The target is a CdiI immunity protein domain-containing protein from Actinomycetes, and the sequence used may be one domain of it. CdiI proteins are best known for protecting bacteria from the toxins of contact-dependent growth inhibition. The binder is a nanobody of 113 residues. Every structure and effect below was computed by comparing a model's predictions, not measured, so whether any design really binds is unknown.

Target sequence: MDITEYTSAFLLYAPAKDPQAWHLDLAGFSEALQAEFPEVRCVPEDRPTALSFWALTNEGVVFDGFADIETRHTIMLTENTATEASEFIVWLRDHYLPSPDLIRYTTEDAVTRGLDTDWRVPSRGGREQIVEELEQHLRVVTS

Starting nanobody: QVQLQESGGGLVQPGGSLRLSCAASGTTSAIFIMGWYRQAPGKERELVASIFLGVDKTYAESVEGRFTISRDNVKNTLYLQMNSLKPEDTAMYYCRDHYRRSWGQGTQVTVSS

Structure prediction before any mutation:
Amino acid sequence: MDITEYTSAFLLYAPAKDPQAWHLDLAGFSEALQAEFPEVRCVPEDRPTALSFWALTNEGVVFDGFADIETRHTIMLTENTATEASEFIVWLRDHYLPSPDLIRYTTEDAVTRGLDTDWRVPSRGGREQIVEELEQHLRVVTS
Amino acid sequence: QVQLQESGGGLVQPGGSLRLSCAASGTTSAIFIMGWYRQAPGKERELVASIFLGVDKTYAESVEGRFTISRDNVKNTLYLQMNSLKPEDTAMYYCRDHYRRSWGQGTQVTVSS
Repeated sequence: MDITEYTSAFLLYAPAKDPQAWHLDLAGFSEALQAEFPEVRCVPEDRPTALSFWALTNEGVVFDGFADIETRHTIMLTENTATEASEFIVWLRDHYLPSPDLIRYTTEDAVTRGLDTDWRVPSRGGREQIVEELEQHLRVVTS
Repeated sequence: QVQLQESGGGLVQPGGSLRLSCAASGTTSAIFIMGWYRQAPGKERELVASIFLGVDKTYAESVEGRFTISRDNVKNTLYLQMNSLKPEDTAMYYCRDHYRRSWGQGTQVTVSS
């Protein structure tokens, strides 16, 4: 299997000890997305605690996702490769969140297989370190 | 497309118990965030309990200590055990899959003497 082409759903979330550590504000998040990506659509959900979004990058990558603040501050990317997801994650880590050590993650593959679901995004290094982390995770949970 | 089906509601006296179930049907088994909500007549739908990644549970203050949310991963079913029921628990109860933004049709719980 070529892991570089493998797509999954990525769930990104605040640490259990501080479930609101992101200070995620849906209106502010919508504005931040629009400032970062050339084409963005945000749709309020039927609950005021959630927002659906769609963002397109200059390279043609789509982030189709959703943000939720009801209990744990969370962002889902519904279908991306690790390389694609790393672009969103490096922006989230370095340019949106209050500090770089606040992102925990899991994937649909890990959850479906009942595997360890509390993985950590590297708090230092560039996008390439995030790609390496996500690809290694996918190798582990898909083997 | 996932379909959610609640069951287990009914009429019960104060102090009684009920166990609600929410069966998920469809082709996917991944469940990230699910919750139980309730809506009394004339009121907005409110969160009762949620479960994050099958482990982290959150409860509304009004039900904490009396209600327990749980999930059976094999059956792909969400439960709400409701003990020490009070008349103010009377409502239509809904389950929600946050990832799929799906609701069930609801099951009525009525607590009266």

Residues are numbered sequentially along each chain, not by an antibody scheme.

The modelled site on the target has a nonpolar center, formed by L11, Y13, F66, M76 and V111, with threonines T71, T74, T106 and T107 among and around them. Charged residues surround it: acidic E45, D46, D68, E70 and E108, and basic R47 and R72. In the starting pose, the binder's F32, F52 and L53 covered much of the center, while D56, R96 and R101 paired with charges.

Each candidate was built on the current lead, the best design up to that point, beginning with the starting nanobody.

## Candidate 1: F32Y + L53W + D56H

In CDR1, F32 packed against the target's L11, M76, T106, T107, E108 and V111. In CDR2, L53 packed on L11, Y13 and T106, and D56 formed a salt bridge with R72. The model suggested that F32Y + L53W + D56H left affinity for the target far lower than before, so the lead was unchanged. The new side chains had no reliable placement. D56H removed a negative charge facing R72, which may have contributed, but the three effects cannot be separated.

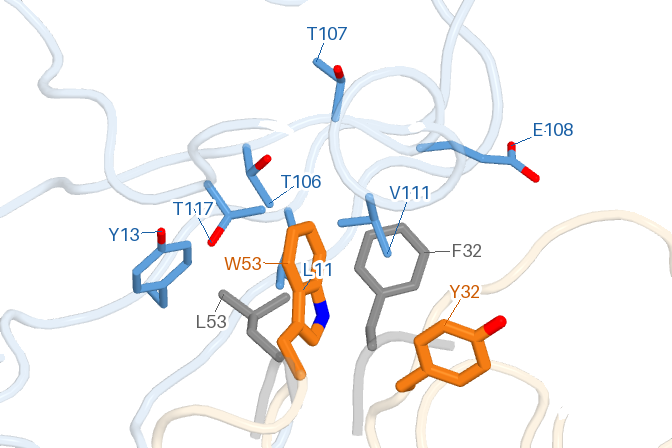
F32Y and L53W laid onto the earlier design's pose, with old side chains gray, new ones orange and the target's L11, Y13, T106, T107, E108, V111 and T117 blue. Throughout, dashed lines are the polar contacts of just the one model drawn; some don't hold up in repeat predictions, and the text doesn't count them.

## Candidate 2: Y99F

Y99, in CDR3, packed on the target's M76. The predicted binding outcome for Y99F, with the current lead as the point of comparison, was a loss, and the edit was dropped. F99 touched more of the target than Y99 had, reaching L11, F66 and D68 as well as M76, while the binder's A30 lost its contact with E108. Only a hydroxyl had been removed, so that polar group probably mattered, although the lead's contacts did not show how.

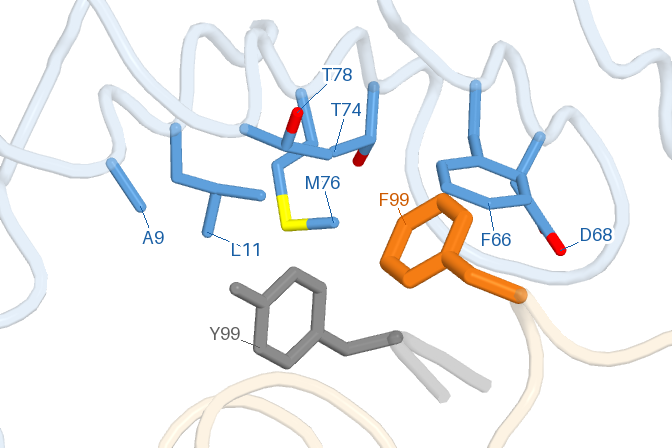
Y99F, with the target's A9, L11, F66, D68, T74, M76 and T78 drawn.

## Candidate 3: F32H + F52Q + H98W

F32 covered the same broad patch from L11 to V111. F52, in CDR2, packed on L11, Y13 and R72, and H98, in CDR3, hydrogen-bonded to D68. Carrying F32H + F52Q + H98W, the binder was predicted to bind the target much less readily, and the lead stood. None of the three replacements could be placed with confidence. Two nonpolar aromatic rings had given way to more polar side chains near L11, a plausible cost, though H98W could equally have been responsible.

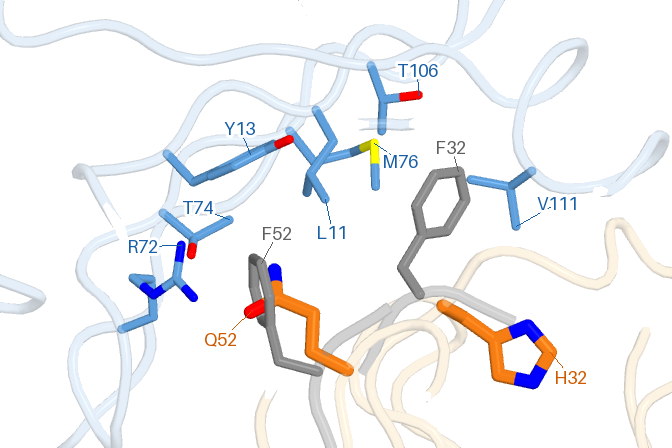
F32H and F52Q laid onto the earlier design's pose, with the target's L11, Y13, R72, T74, M76, T106 and V111 drawn.

## Candidate 4: Y99I

The edit returned to Y99 and its contact with M76. The model suggested that Y99I left affinity for the target far lower than before, and the lead was kept. I99 still packed on M76 and added F66, but A30 lost E108 and the framework residue W103 lost its hydrogen bond to D46. Isoleucine has neither tyrosine's ring nor its hydroxyl, and greasy contact alone apparently did not make up for them.

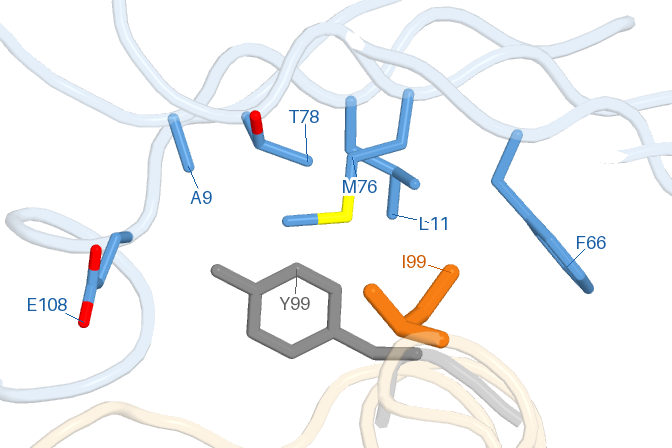
Y99I, with the target's A9, L11, F66, M76, T78 and E108 drawn.

## Candidate 5: R101I

R101, in CDR3, packed on E45, formed a salt bridge with it and hydrogen-bonded to S52. The predicted binding outcome for R101I, set against the current lead, was a loss, so R101 was retained. I101 made only slight contact with E45 and D46. F32 gained A9 and F52 gained T74, but Y37, R45 and W103 in the framework each lost a contact with E70 or R47. The likely cause was the loss of a positive charge opposite E45.

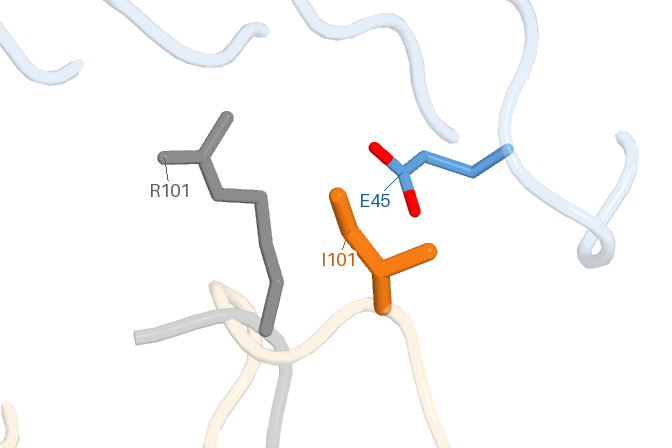
R101I, with the old binder laid onto the new pose and the target's E45 drawn.

## Candidate 6: I33H

I33, in CDR1, made only light contact with T74. Carrying I33H, the binder was predicted to bind the target much less readily, and the edit was not kept. H33 gained a hydrogen bond to T71, and neighboring T28, S29 and I31 picked up contacts with E108, M76 and V111. In exchange, A30 lost E108, L47 lost E70 and the backbone of R45 lost its hydrogen bond to R47. The new contacts do not explain so large a drop; swapping a nonpolar side chain for a polar one may have been part of it.

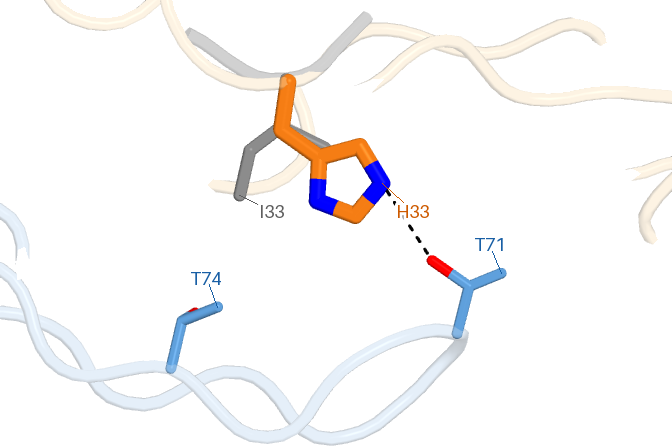
I33H, with the target's T71 and T74 drawn.

## Candidate 7: R101H

R101 still held its salt bridge with E45 and its hydrogen bond to S52. The model suggested that R101H left affinity for the target far lower than before, and the lead did not change. H101 kept packing on E45 and hydrogen-bonded to it, but the salt bridge and the S52 contact were gone. Histidine is often uncharged near neutral pH, so it was probably a weaker partner for E45. Why it fared worse than isoleucine is not clear from the contacts.

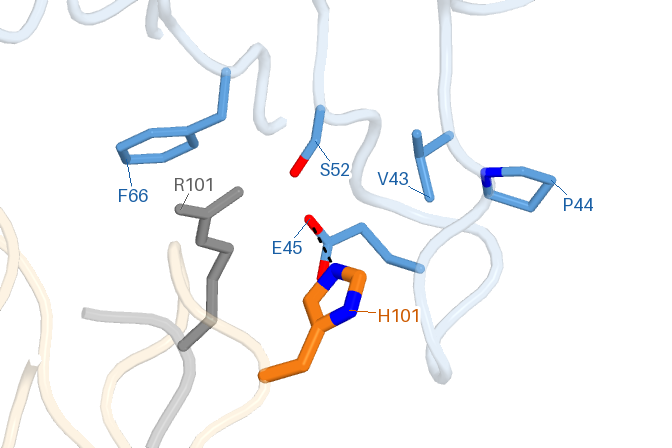
R101H, with the target's V43, P44, E45, S52 and F66 drawn.

## Candidate 8: S29R + F32N + Y99H

S29, in CDR1, lay lightly against T112. F32 packed across the patch from L11 to V111, and Y99 packed on M76. The predicted binding outcome for S29R + F32N + Y99H, relative to the current lead, was a large loss, and all three edits were discarded. No dependable pose emerged. F32N replaced a large nonpolar ring with a small polar group, which may have weakened cover of the center, but the blame cannot be divided.

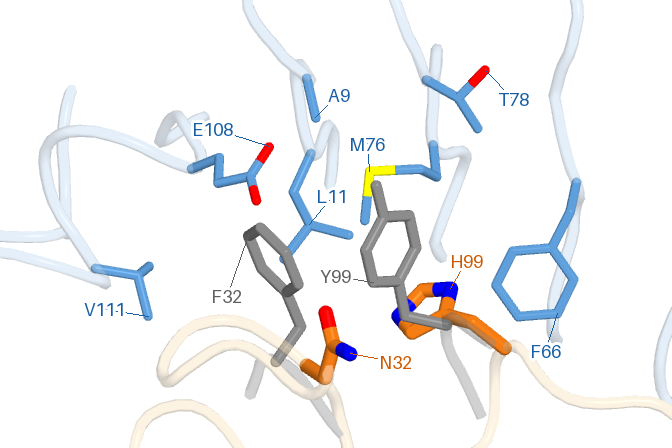
F32N and Y99H laid onto the earlier design's pose, with the target's A9, L11, F66, M76, T78, E108 and V111 drawn.

## Candidate 9: Y99L

Y99 was edited again, still resting on M76 in the lead. Carrying Y99L, the binder was predicted to bind the target much less readily, so tyrosine stayed. L99 kept the M76 contact and I33 gained T74, while the backbone of R45 lost its hydrogen bond to R47. As with isoleucine, the ring and hydroxyl were both missing, the likeliest reason for the drop.

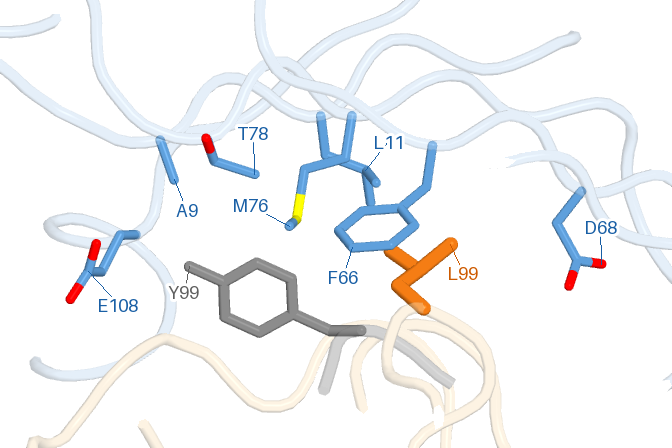
Y99L, with the target's A9, L11, F66, D68, M76, T78 and E108 drawn.

## Candidate 10: H98I

H98 hydrogen-bonded to D68. The model suggested that H98I left affinity for the target far lower than before, and the lead held. I98 only grazed R47, and Y37 lost both its packing on E70 and its hydrogen bond there. I33 gained F66 and F52 gained T74. A nonpolar side chain was probably a poor match for surroundings that include R47, D68 and E70.

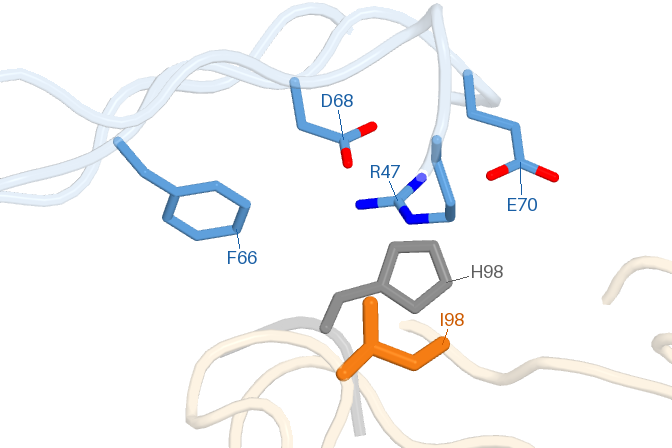
H98I, with the target's R47, F66, D68 and E70 drawn.

## Candidate 11: A30Y + F52Y + Y99E

A30 packed on E108, F52 on L11, Y13 and R72, and Y99 on M76. The predicted binding outcome for A30Y + F52Y + Y99E, against the current lead, was a large loss, and nothing was carried forward. The model gave no trustworthy placement for the new residues. Y99E put a negative charge where an aromatic ring had met nonpolar M76, a possible cause, but this candidate says little about F52Y or A30Y individually.

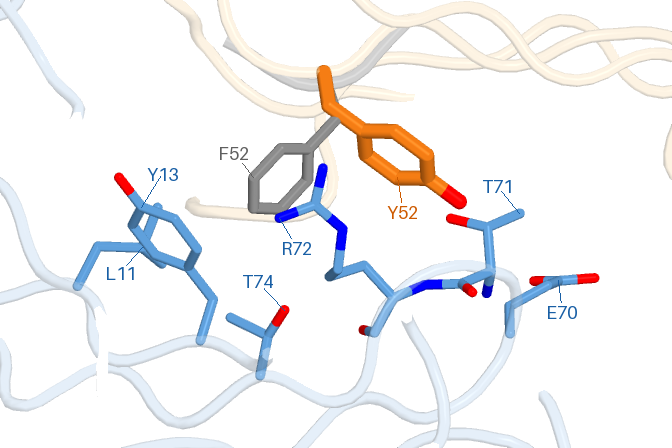
F52Y laid onto the earlier design's pose, with the target's L11, Y13, E70, T71, R72 and T74 drawn.

## Candidate 12: I31F + F52Y + R100P

I31, in CDR1, lightly touched V111, and R100, in CDR3, lightly touched E108. F52 again packed on L11, Y13 and R72. Carrying I31F + F52Y + R100P, the binder was predicted to bind the target much less readily, and the lead was left alone. The predicted pose was too uncertain to read. R100P removed a positive charge near E108, which may have hurt, but no single edit can be held responsible.

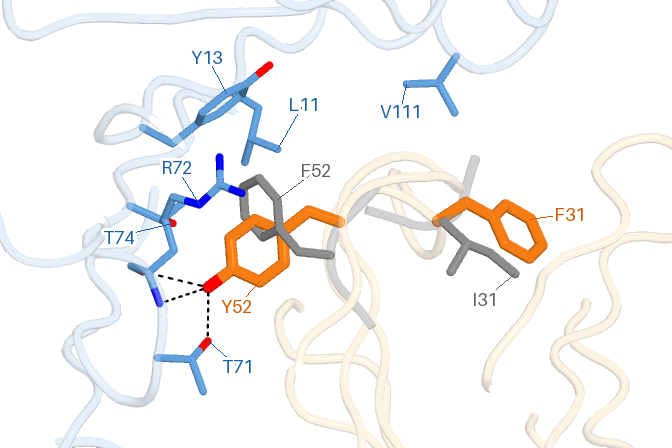
I31F and F52Y, with the target's L11, Y13, T71, R72, T74 and V111 drawn.

## Candidate 13: F32N + I33G + H98D

F32 packed on the central patch, I33 lay lightly against T74, and H98 hydrogen-bonded to D68. The model suggested that F32N + I33G + H98D left affinity for the target far lower than before, and the lead was unchanged. Again, no new contacts could be assigned with confidence. H98D brought a negative charge toward acidic D68, and repulsion there may have added to the loss of two nonpolar side chains.

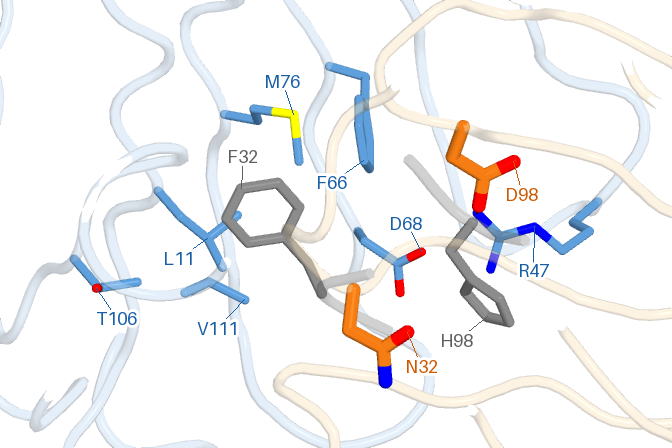
F32N and H98D, with the target's L11, R47, F66, D68, M76, T106 and V111 drawn.

## Candidate 14: A30G + V55T + H98N

A30 packed on E108, V55 in CDR2 had no steady contact with the target, and H98 hydrogen-bonded to D68. The predicted binding outcome for A30G + V55T + H98N, compared with the current lead, was a gain, and all three edits were carried forward. N98 lost the hydrogen bond and lay lightly among R47, F66, D68 and E70. Elsewhere, R96 added a salt bridge with E45, and Y99 gained a hydrogen bond to E108. A small polar residue may suit the charged surroundings of position 98, but the gain belongs to the three edits together.

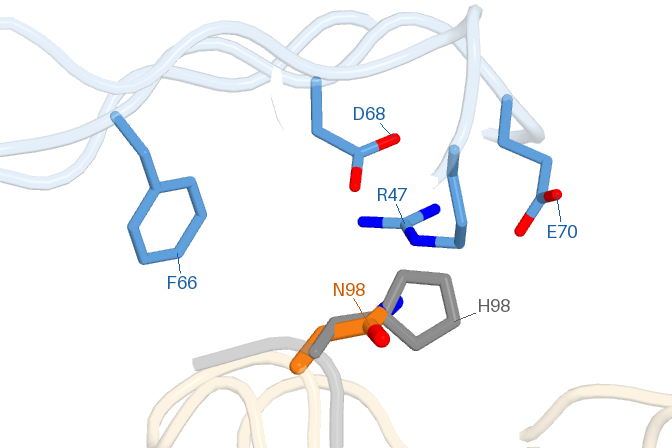
H98N, with the target's R47, F66, D68 and E70 drawn.

## Candidate 15: R96K + N98R + R101M

In the new lead, R96 formed salt bridges with E45 and D46, N98 made only light contacts, and R101 paired with E45 and hydrogen-bonded to S52. Carrying R96K + N98R + R101M, the binder was predicted to bind the target much less readily, and the lead stood. R98 gained salt bridges with D68 and E70, yet K96 and M101 kept only slight contacts. Y99 and R100 also lost their polar contacts with E108. Losing the charge pairing with E45 probably outweighed what R98 added.

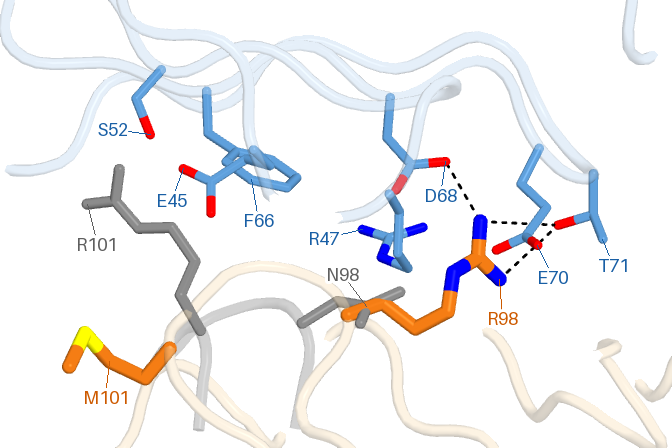
N98R and R101M, with the target's E45, R47, S52, F66, D68, E70 and T71 drawn.

## Candidate 16: F52Y

F52 packed on Y13 and R72 in the lead. The model suggested that F52Y left affinity for the target higher than before, and the edit was carried forward. Y52 kept both contacts and added a hydrogen bond to T74. I31 gained E108 and Y99 gained L11, although F32 lost L11, M76 and T107. The added hydroxyl probably helped by giving polar T74 a partner while the ring was kept.

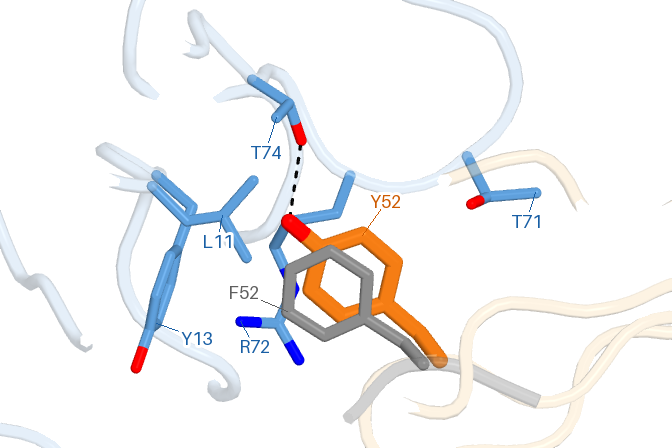
F52Y, with the target's L11, Y13, T71, R72 and T74 drawn.

## Candidate 17: L53I

L53 packed on L11 and Y13. The predicted binding outcome for L53I, with the current lead as the reference, was a large loss, and leucine was kept. I53 held both contacts and added T117, while Y99 lost L11. The two side chains are alike in size and polarity, so the contacts do not account for the size of the drop.

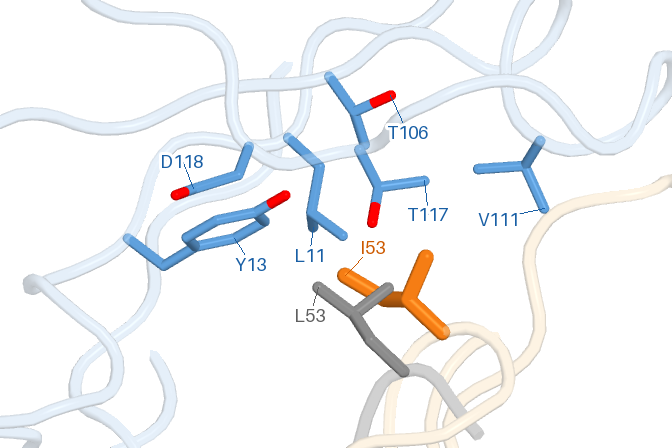
L53I, with the target's L11, Y13, T106, V111, T117 and D118 drawn.

## Best design

The best design was the lead from candidate 16, which carried A30G, F52Y, V55T and H98N. It was predicted to bind far better than the starting nanobody, with a confident modelled interface.

Final sequence: QVQLQESGGGLVQPGGSLRLSCAASGTTSGIFIMGWYRQAPGKERELVASIYLGTDKTYAESVEGRFTISRDNVKNTLYLQMNSLKPEDTAMYYCRDNYRRSWGQGTQVTVSS

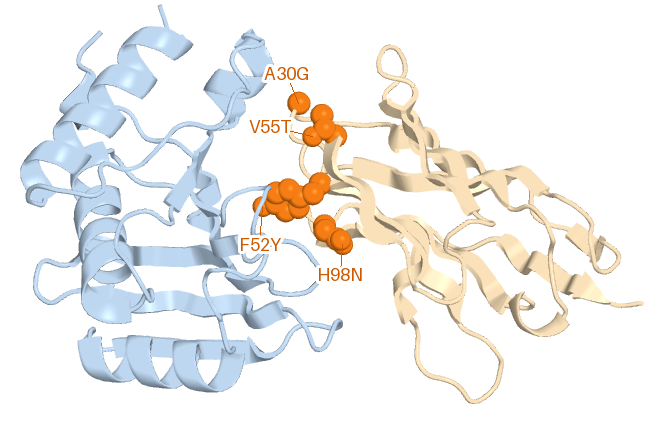
The whole final complex, with the target pale blue, the binder pale orange and the side chains that differ from the start shown as orange spheres.

## What this target wants from a binder

The predictions favor an aromatic ring with a hydroxyl at positions 52 and 99. Y52 packs on Y13 and R72 and hydrogen-bonds to T74; Y99 reaches L11, M76 and E108. At 99, phenylalanine, isoleucine and leucine each lost ground alone. At 52, tyrosine gained alone, although it had appeared in two losing combinations, a reminder that a failed group does not condemn each member.

Position 53 favors leucine against L11 and Y13, since even isoleucine was costly. Position 101 favors arginine, which pairs with E45 and reaches S52; isoleucine and histidine both fell short. R96, facing D46, and D56, facing R72, also look worth keeping, but they were changed only in groups.

Position 98 seems to favor a small polar side chain. Isoleucine lost alone, while asparagine arrived in a winning group, so its own share is unknown. Position 33 disfavored histidine. Changes at F32 appeared only in losing groups, which makes keeping it prudent but unproven.

The main things to avoid are giving up charge opposite E45, placing greasy side chains beside D68 and E70, and judging an edit by its number of contacts: several candidates gained contacts and were still predicted to bind worse.